Biochemist: The target is a carrier domain-containing protein from Streptomyces, with this sequence: MNEINSVEDLCALIQSRITWARGEEPQTLAPDTPLLESGLLDSLAIMEIVAALDKQAGVELPETEIVAANFRTPLALWAVVQAAPRGAQA

The starting binder is a 125-residue nanobody: QVQLVESGGGLVQAGGSLRLSCAASGFTSSINVMAWFRRAPGKEREFVAAIDWSDGSTYYADSVKGRFTISRDHAKNTVSLQMNSLRPEDTAVYYCAALRFLLSSDSSDEISLYWGQGTRVTVSA

The two are predicted to dock like this:
């Protein structure tokens, strides 16, 4: 599925936006994979992930949520994605 | 205080050209990436182009590749988007974006994303 319905879907989205070394197999990401500390994310990847969430999942992250704490792992970003659906209701 | 100021938008006929500019000010440390996004009426914001501030690498959405060129003026902290062979579907508000990204091993990591107010581009048939 191309939609973002799980943290695993988000892991795949993030993996697709990381720049991998020539000839290197893309790393399979887990929800707890460190993204910032490992050096996997760079500035361009972050901008592309934000755009992809808008396009693929219809989730426009508030600028206030585009901070380091929310990009440290796929799980951390997933929590923000779940909390930011265009006016979530109980 | 960080500011991004876009200019250069306007009305142009299909096949024509426009050049957008975005000046960045108020940054106390270097910008990592500058980019252009656009939002057409009733549509989602989409990526157009980006440039890595340090090495000048450029990236383009497939829909604009070959027609748009992003460039930088390092001395003026300005990014430009040269838009050629414009089509009516390029009509949108164009937003400048800047990403400042600082990683530190001592837990003072910073990610900040800034947006300009946008400049309107209208391409008439």
């Amino acid at each position: 599925m191309n939609e973002i319905n799980s943290v695993e879907d988000l892991c795949a989205l993030i993996q697709s936006r990381i720049t991998w070394a020539r000839g290197e197999e893309p790393q399979t990401l887990a929800p707890d994979t460190p993204l910032l500390e490992s050096g996997l994310l760079d500035s361009l990847a972050i901008m592309e992930i934000v755009a992809a969430l808008d396009k693929q999942a219809g989730v426009e992250l508030p600028e206030t949520e585009i901070v380091a704490a929310n990009f440290r792992t796929p799980l951390a970003l997933w929590a923000v994605v779940q909390a930011a659906p265009r006016g979530a209701q109980a | 205080q960080v500011q991004l100021v876009e200019s250069g938008g306007g009305l142009v006929q299909a096949g024509g050209s426009l050049r957008l500019s975005c000046a960045a000010s108020g940054f106390t440390s270097s910008i990592n990436v500058m980019a252009w996004f656009r939002r057409a009426p009733g549509k989602e914001r989409e990526f157009v182009a980006a440039i890595d501030w340090s090495d000048g690498s450029t990236y383009y959405a497939d829909s604009v590749k070959g027609r748009f060129t992003i460039s930088r003026d390092h001395a003026k902290n300005t990014v430009s988007l040269q838009m050629n062979s414009l089509r009516p579907e390029d009509t949108a508000v164009y937003y400048c974006a800047a990403l400042r990204f600082l990683l530190s091993s001592d837990s003072s990591d910073e990610i900040s994303l800034y947006w300009g107010q946008g400049t309107r581009v209208t391409v008439s048939a």

How does it sit on the target?

Structural biologist: The predictions give it no reliable placement. Every structure and binding outcome here is computed, not measured. Numbering runs sequentially along each chain, without an antibody scheme, and each design is built on and compared with the best so far, which I call the reference.

Biochemist: I'm tempted to drop the binder mutation L99K from the panel. Would that mean missing a better binder?

Structural biologist: No, drop it; predicted binding declines. This puts a positive charge in place of a hydrophobic CDR3 leucine. Neither version docks convincingly, so there are no contacts to explain the decline.

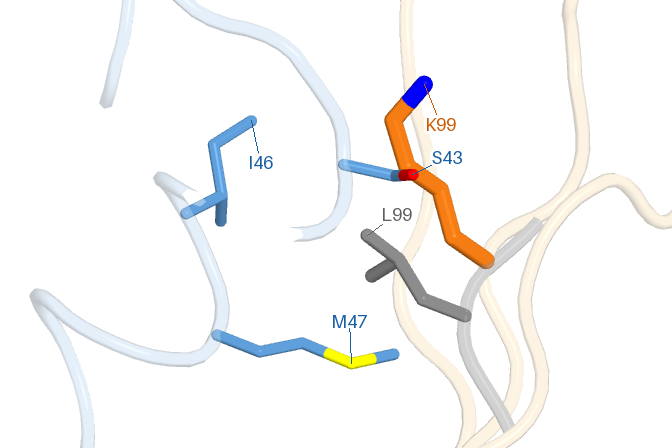
Binder mutation L99K with target S43, I46 and M47, showing the old side chain in gray, the new one in orange and target residues in blue. Each close-up shows one of several predicted models, with close polar atoms joined by dashes; the text goes by what most predictions agree on, which may be fewer bonds.

Biochemist: Is A35F an improvement over the reference?

Structural biologist: No, it's predicted to be on par. With an aromatic ring replacing this small CDR1 side chain, the binder's placement remains uncertain. The starting design stays the reference.

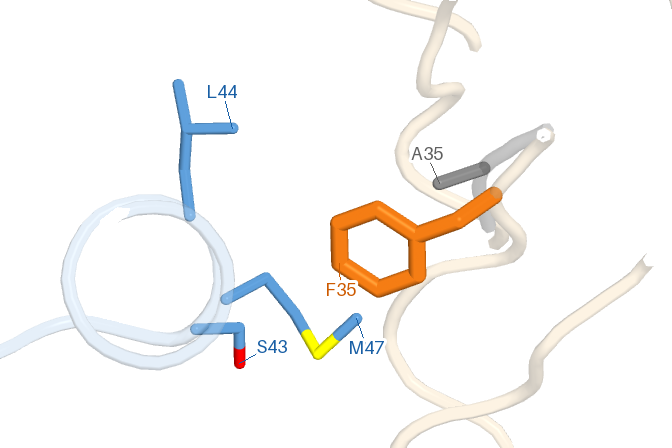
Binder mutation A35F with target S43, L44 and M47.

Biochemist: I'm curious whether D109P leaves the target bound more firmly.

Structural biologist: Yes, far more firmly in the prediction, and it becomes the reference. The binder now has a defined pose, with this CDR3 proline resting against target L36 and E37. Proline restricts the backbone and offers a nonpolar ring where aspartate carries a charge, so it may hold the loop in a shape that fits.

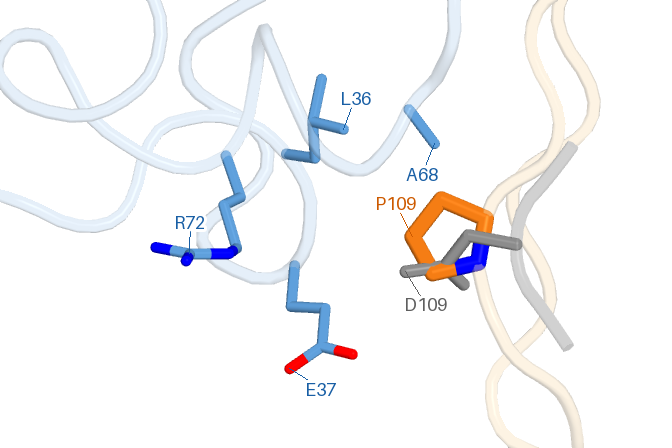
Binder mutation D109P with target L36, E37, A68 and R72.

Biochemist: Would L113F disrupt binding?

Structural biologist: No, it enhances predicted binding and joins D109P in the reference. The CDR3 leucine contacts only target I66, whereas phenylalanine also reaches M47 and V50. The larger ring probably covers this hydrophobic patch more fully.

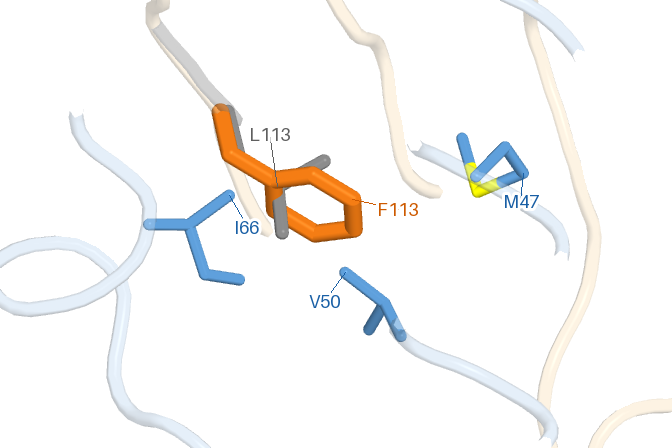
Binder mutation L113F with target M47, V50 and I66.

Biochemist: Explain whether S108E gains or loses affinity.

Structural biologist: Neither; predicted affinity is roughly conserved, and serine stays. This CDR3 serine only grazes target R72, while glutamate lies near the like charge of target E37. Any repulsion seems to cost little, perhaps because the position is peripheral.

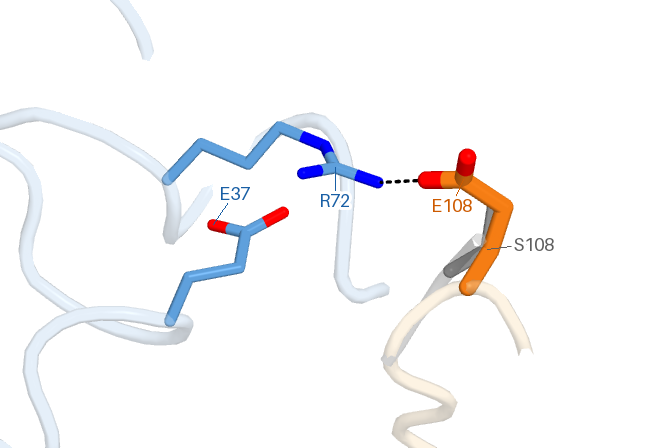
Binder mutation S108E with target E37 and R72.

Biochemist: Does F101N disrupt the binder's association with the target?

Structural biologist: Yes, modelled association is severely disrupted. In the reference, this CDR3 phenylalanine lies against target L36, D42, S43 and I46. With asparagine, the binder has no dependable pose. A small polar amide presumably cannot replace the ring's broad packing surface.

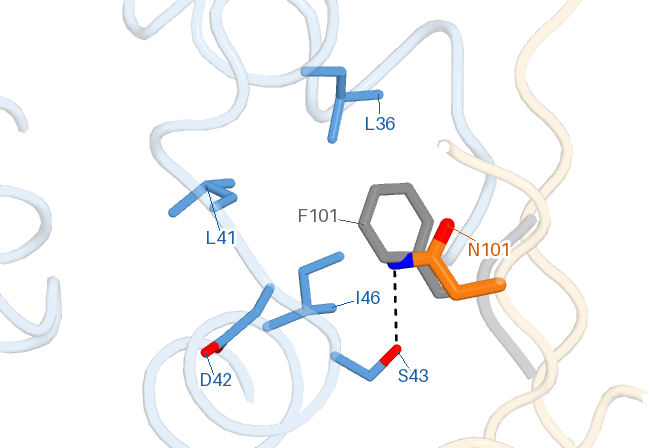
Binder mutation F101N with target L36, L41, D42, S43 and I46.

Biochemist: Would dropping N32Q mean missing a better binder?

Structural biologist: No, drop it; computed binding declines. The CDR1 asparagine sits against target S43, which glutamine hardly brushes. Both carry an amide, so the extra length may be what spoils the fit.

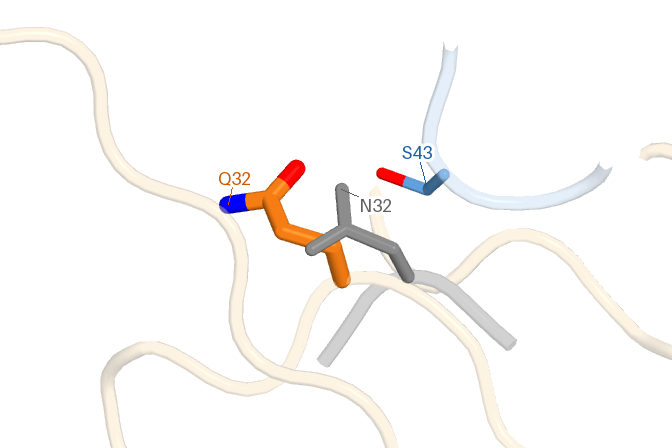
Binder mutation N32Q with target S43.

Biochemist: Is L103I an improvement over the reference?

Structural biologist: No, it's on par in the predictions, so leucine stays. This CDR3 leucine touches target L36, while its isomer makes no consistent contact. That suggests the leucine's contact contributes little.

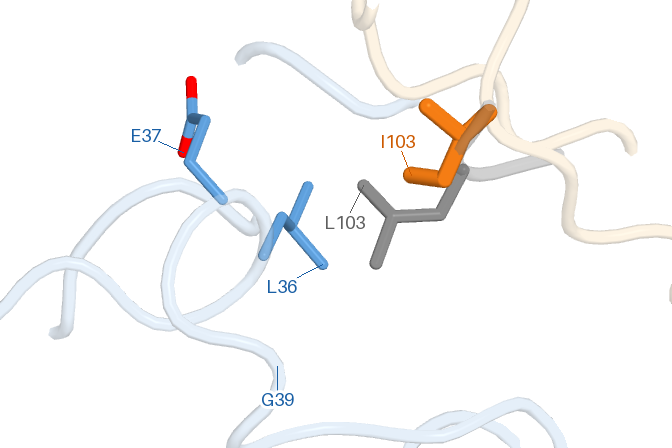
Binder mutation L103I with target L36, E37 and G39.

Biochemist: Does L99W leave the target bound more firmly?

Structural biologist: No, far less firmly, by prediction. In the reference, binder L99 nestles against target S43, I46 and M47, and tryptophan leaves the docking unresolved. It is still hydrophobic, so I suspect its bulk is too much for the space.

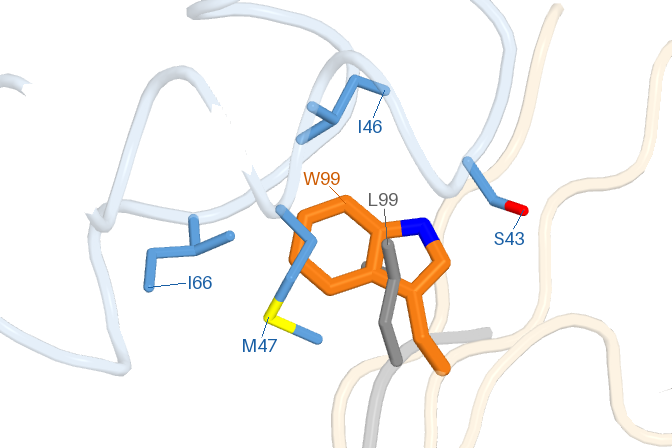
Binder mutation L99W with target S43, I46, M47 and I66.

Biochemist: Would P109K disrupt binding?

Structural biologist: Yes, predicted binding is badly disrupted. Lysine keeps proline's contact with target L36 but loses E37, despite their opposite charges. Elsewhere, binder N32 leaves target S43, and binder R45 loses its salt bridge to target D54 and its backbone hydrogen bond to E60. Instead, binder R39 pairs with target D54, and binder E44 meets target D54 and K55. This rearrangement fits the idea that proline's shape matters more here than charge.

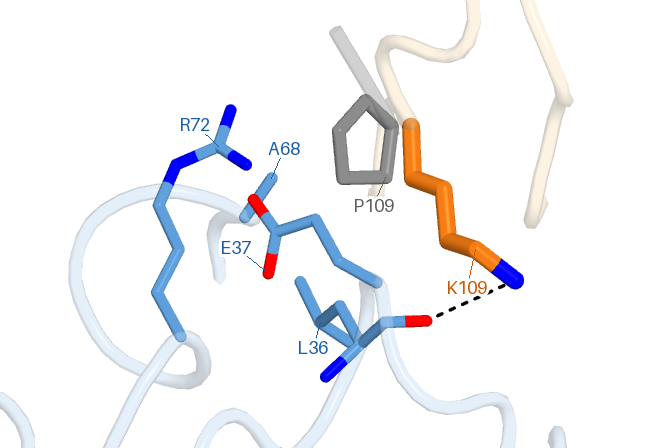
Binder mutation P109K with target L36, E37, A68 and R72.

Biochemist: Does I111T gain or lose affinity compared with the reference?

Structural biologist: It loses a great deal of predicted affinity. This CDR3 isoleucine sits among target L36, I46, I66, V67, A68 and F71, all nonpolar. With threonine, no convincing complex emerges. It branches similarly but is smaller and carries a hydroxyl, so it likely underfills the pocket and brings an unsatisfied polar group.

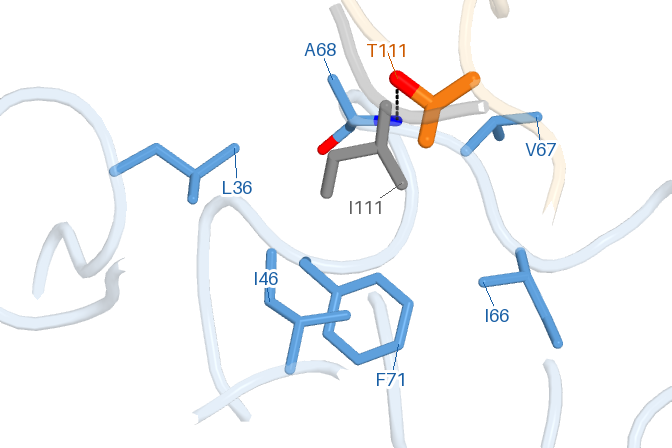
Binder mutation I111T with target L36, I46, I66, V67, A68 and F71.

Biochemist: Does N32R disrupt association?

Structural biologist: Yes, modelled association weakens. Arginine still contacts target S43, but binder R45 loses its salt bridge with target D54, and binder F113 loses target V50. Accommodating the long, charged side chain may shift the binder enough to disturb contacts elsewhere.

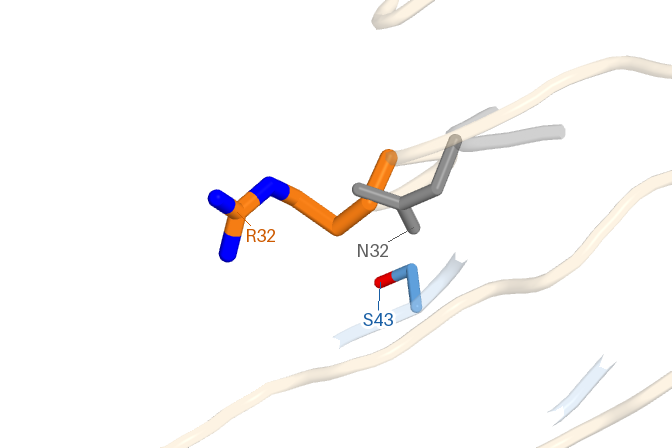
Binder mutation N32R with target S43.

Biochemist: If I drop L103Q, do I miss a better binder?

Structural biologist: No, it's expected to bind about the same, and the reference stands. Glutamine exchanges leucine's packing against target L36 for a hydrogen bond to that residue's backbone, while binder P109 loses touch with target E37. A new hydrogen bond need not bring a net gain.

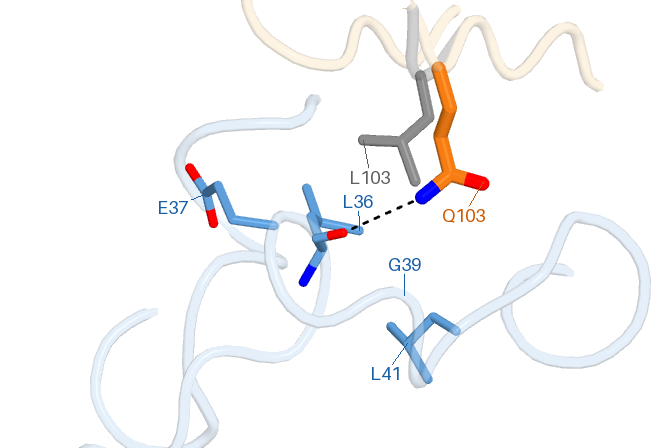
Binder mutation L103Q with target L36, E37, G39 and L41.

Biochemist: Is N32L an improvement for binding the target?

Structural biologist: No, it's predicted to be a large step backward. Asparagine rests on target S43, but with leucine the binder cannot be placed reliably. The two are similar in size, so polarity seems to matter as well as length, though the contacts don't show why.

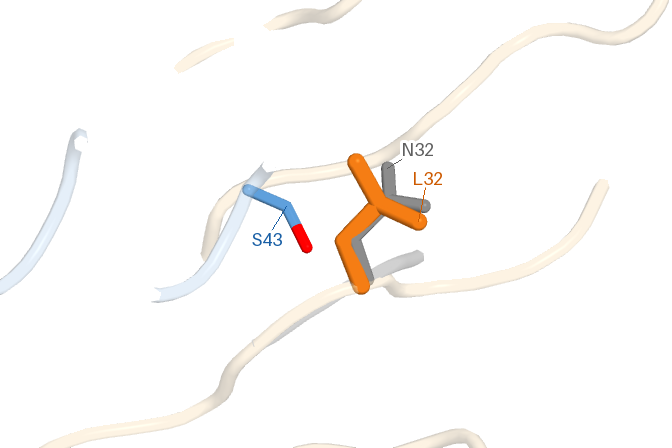
Binder mutation N32L, laid onto the earlier design's pose, with target S43.

Biochemist: I'm curious whether I111Y holds the target more firmly than the reference does.

Structural biologist: No, much less firmly in the predictions. Isoleucine's fit in the target's nonpolar pocket gives way to an uncertain pose. Tyrosine is probably too large, and like threonine it brings a hydroxyl into hydrophobic surroundings.

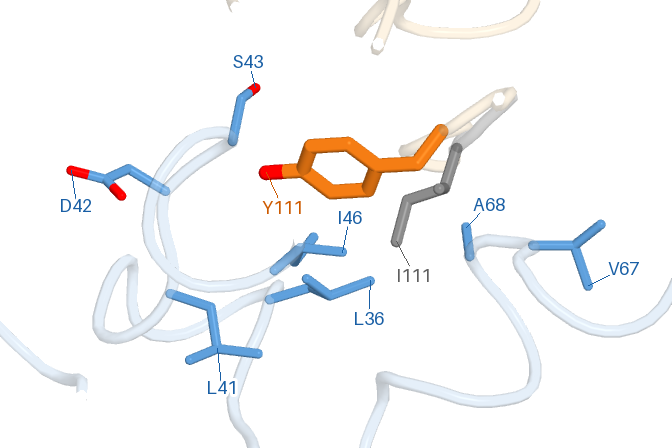
Binder mutation I111Y with target L36, L41, D42, S43, I46, V67 and A68.

Biochemist: Would L103T disrupt binding?

Structural biologist: No, computed binding looks undisturbed, though with no gain, leucine stays. Threonine gives up the contact with target L36 and finds no stable replacement. Since isoleucine and glutamine are also tolerated, this position appears permissive.

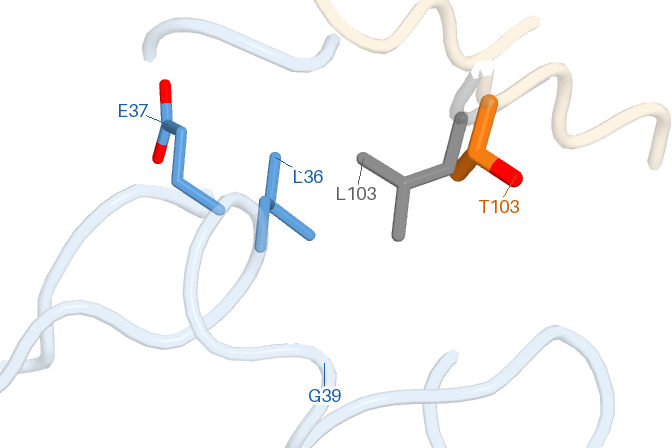
Binder mutation L103T with target L36, E37 and G39.

Biochemist: Explain whether F113H gains or loses affinity.

Structural biologist: It loses predicted affinity, by a wide margin. Phenylalanine covers target M47, V50 and I66, whereas the histidine design has no settled placement. Histidine is aromatic too, but smaller and more polar, which suggests that this patch rewards hydrophobic surface more than a ring as such.

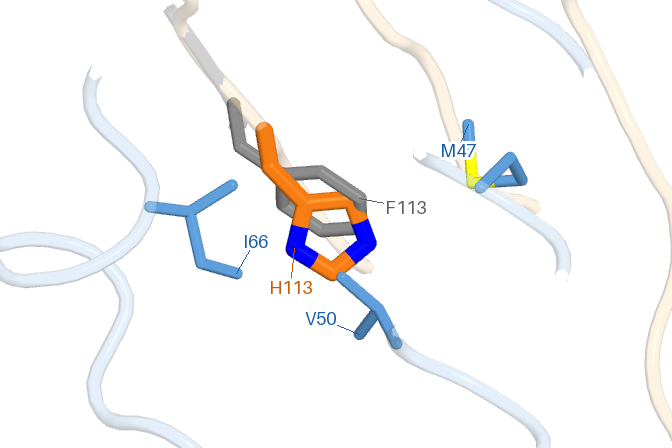
Binder mutation F113H with target M47, V50 and I66.

Biochemist: Does F101M disrupt association with the target?

Structural biologist: Yes, predicted association is weaker. Methionine retains target D42, S43 and I46 but loses L36. Binder R45's backbone hydrogen bond moves from target E60 to D54, and binder F47 loses target A51. The setback is milder than with asparagine, so a flexible hydrophobic chain seems to be a partial substitute for the ring.

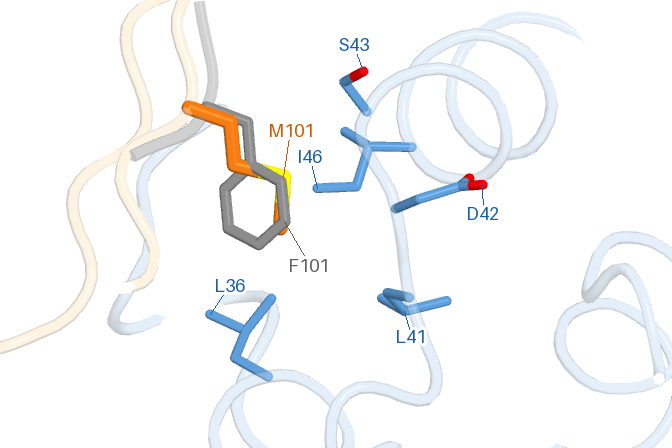
Binder mutation F101M with target L36, L41, D42, S43 and I46.

Biochemist: I'm tempted to drop S57R. Would that mean missing a better binder?

Structural biologist: Yes, keep it; it's predicted to bind far better and becomes the reference. The CDR2 serine has no lasting target contact, while arginine forms a salt bridge with target D42 and lies against L44. Its reach and positive charge plausibly explain the gain. Other contacts shift too: binder F113 gains target E63 but loses V50, binder F37 loses target A51, and binder W115 loses a backbone hydrogen bond to target E63.

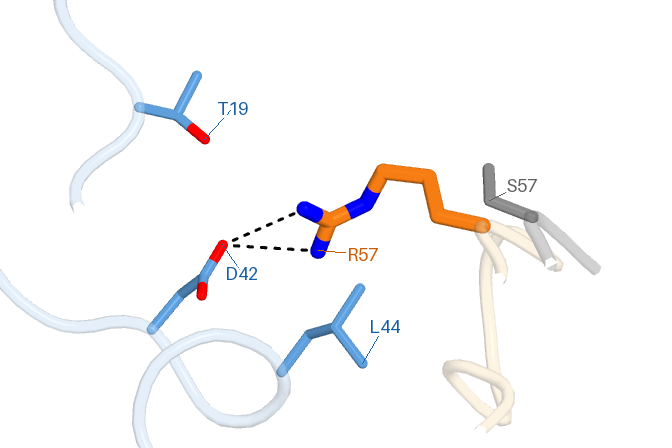
Binder mutation S57R with target T19, D42 and L44.

Biochemist: Which design is best overall?

Structural biologist: S57R+D109P+L113F, which has a confidently modelled interface and far better predicted binding than the start. Its sequence is: QVQLVESGGGLVQAGGSLRLSCAASGFTSSINVMAWFRRAPGKEREFVAAIDWSDGRTYYADSVKGRFTISRDHAKNTVSLQMNSLRPEDTAVYYCAALRFLLSSDSSPEISFYWGQGTRVTVSA

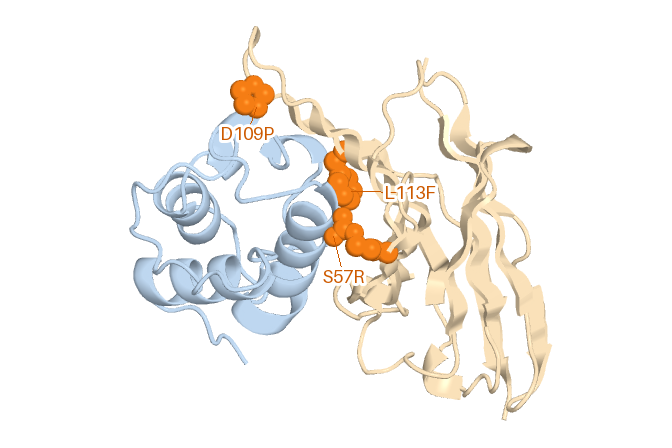
The whole final complex, with the target in pale blue, the binder in pale orange and the side chains of S57R+D109P+L113F as orange spheres.

Biochemist: What does this target want from a binder?

Structural biologist: The predictions favor a closely fitted, hydrophobic CDR3. Binder I111 fills the pocket lined by target L36, I46, I66, V67, A68 and F71. Phenylalanines at binder 101 and 113 cover the neighboring surfaces, leucine suits 99, and proline at 109 probably shapes the loop.

Around that core, they favor a compact polar asparagine at binder 32, beside target S43, and an arginine at binder 57 that reaches target D42. The binder's framework R39 and R45 add salt bridges to target E60 and D54, respectively, though no mutation tests their contribution. Binder positions 103 and 108 accept the substitutions tried without benefit.

The predictions argue against polar replacements at binder 101, 111 and 113, bulky aromatics at 99 and 111, lysine at 99, a charged residue in place of proline at 109, and longer or nonpolar side chains at 32.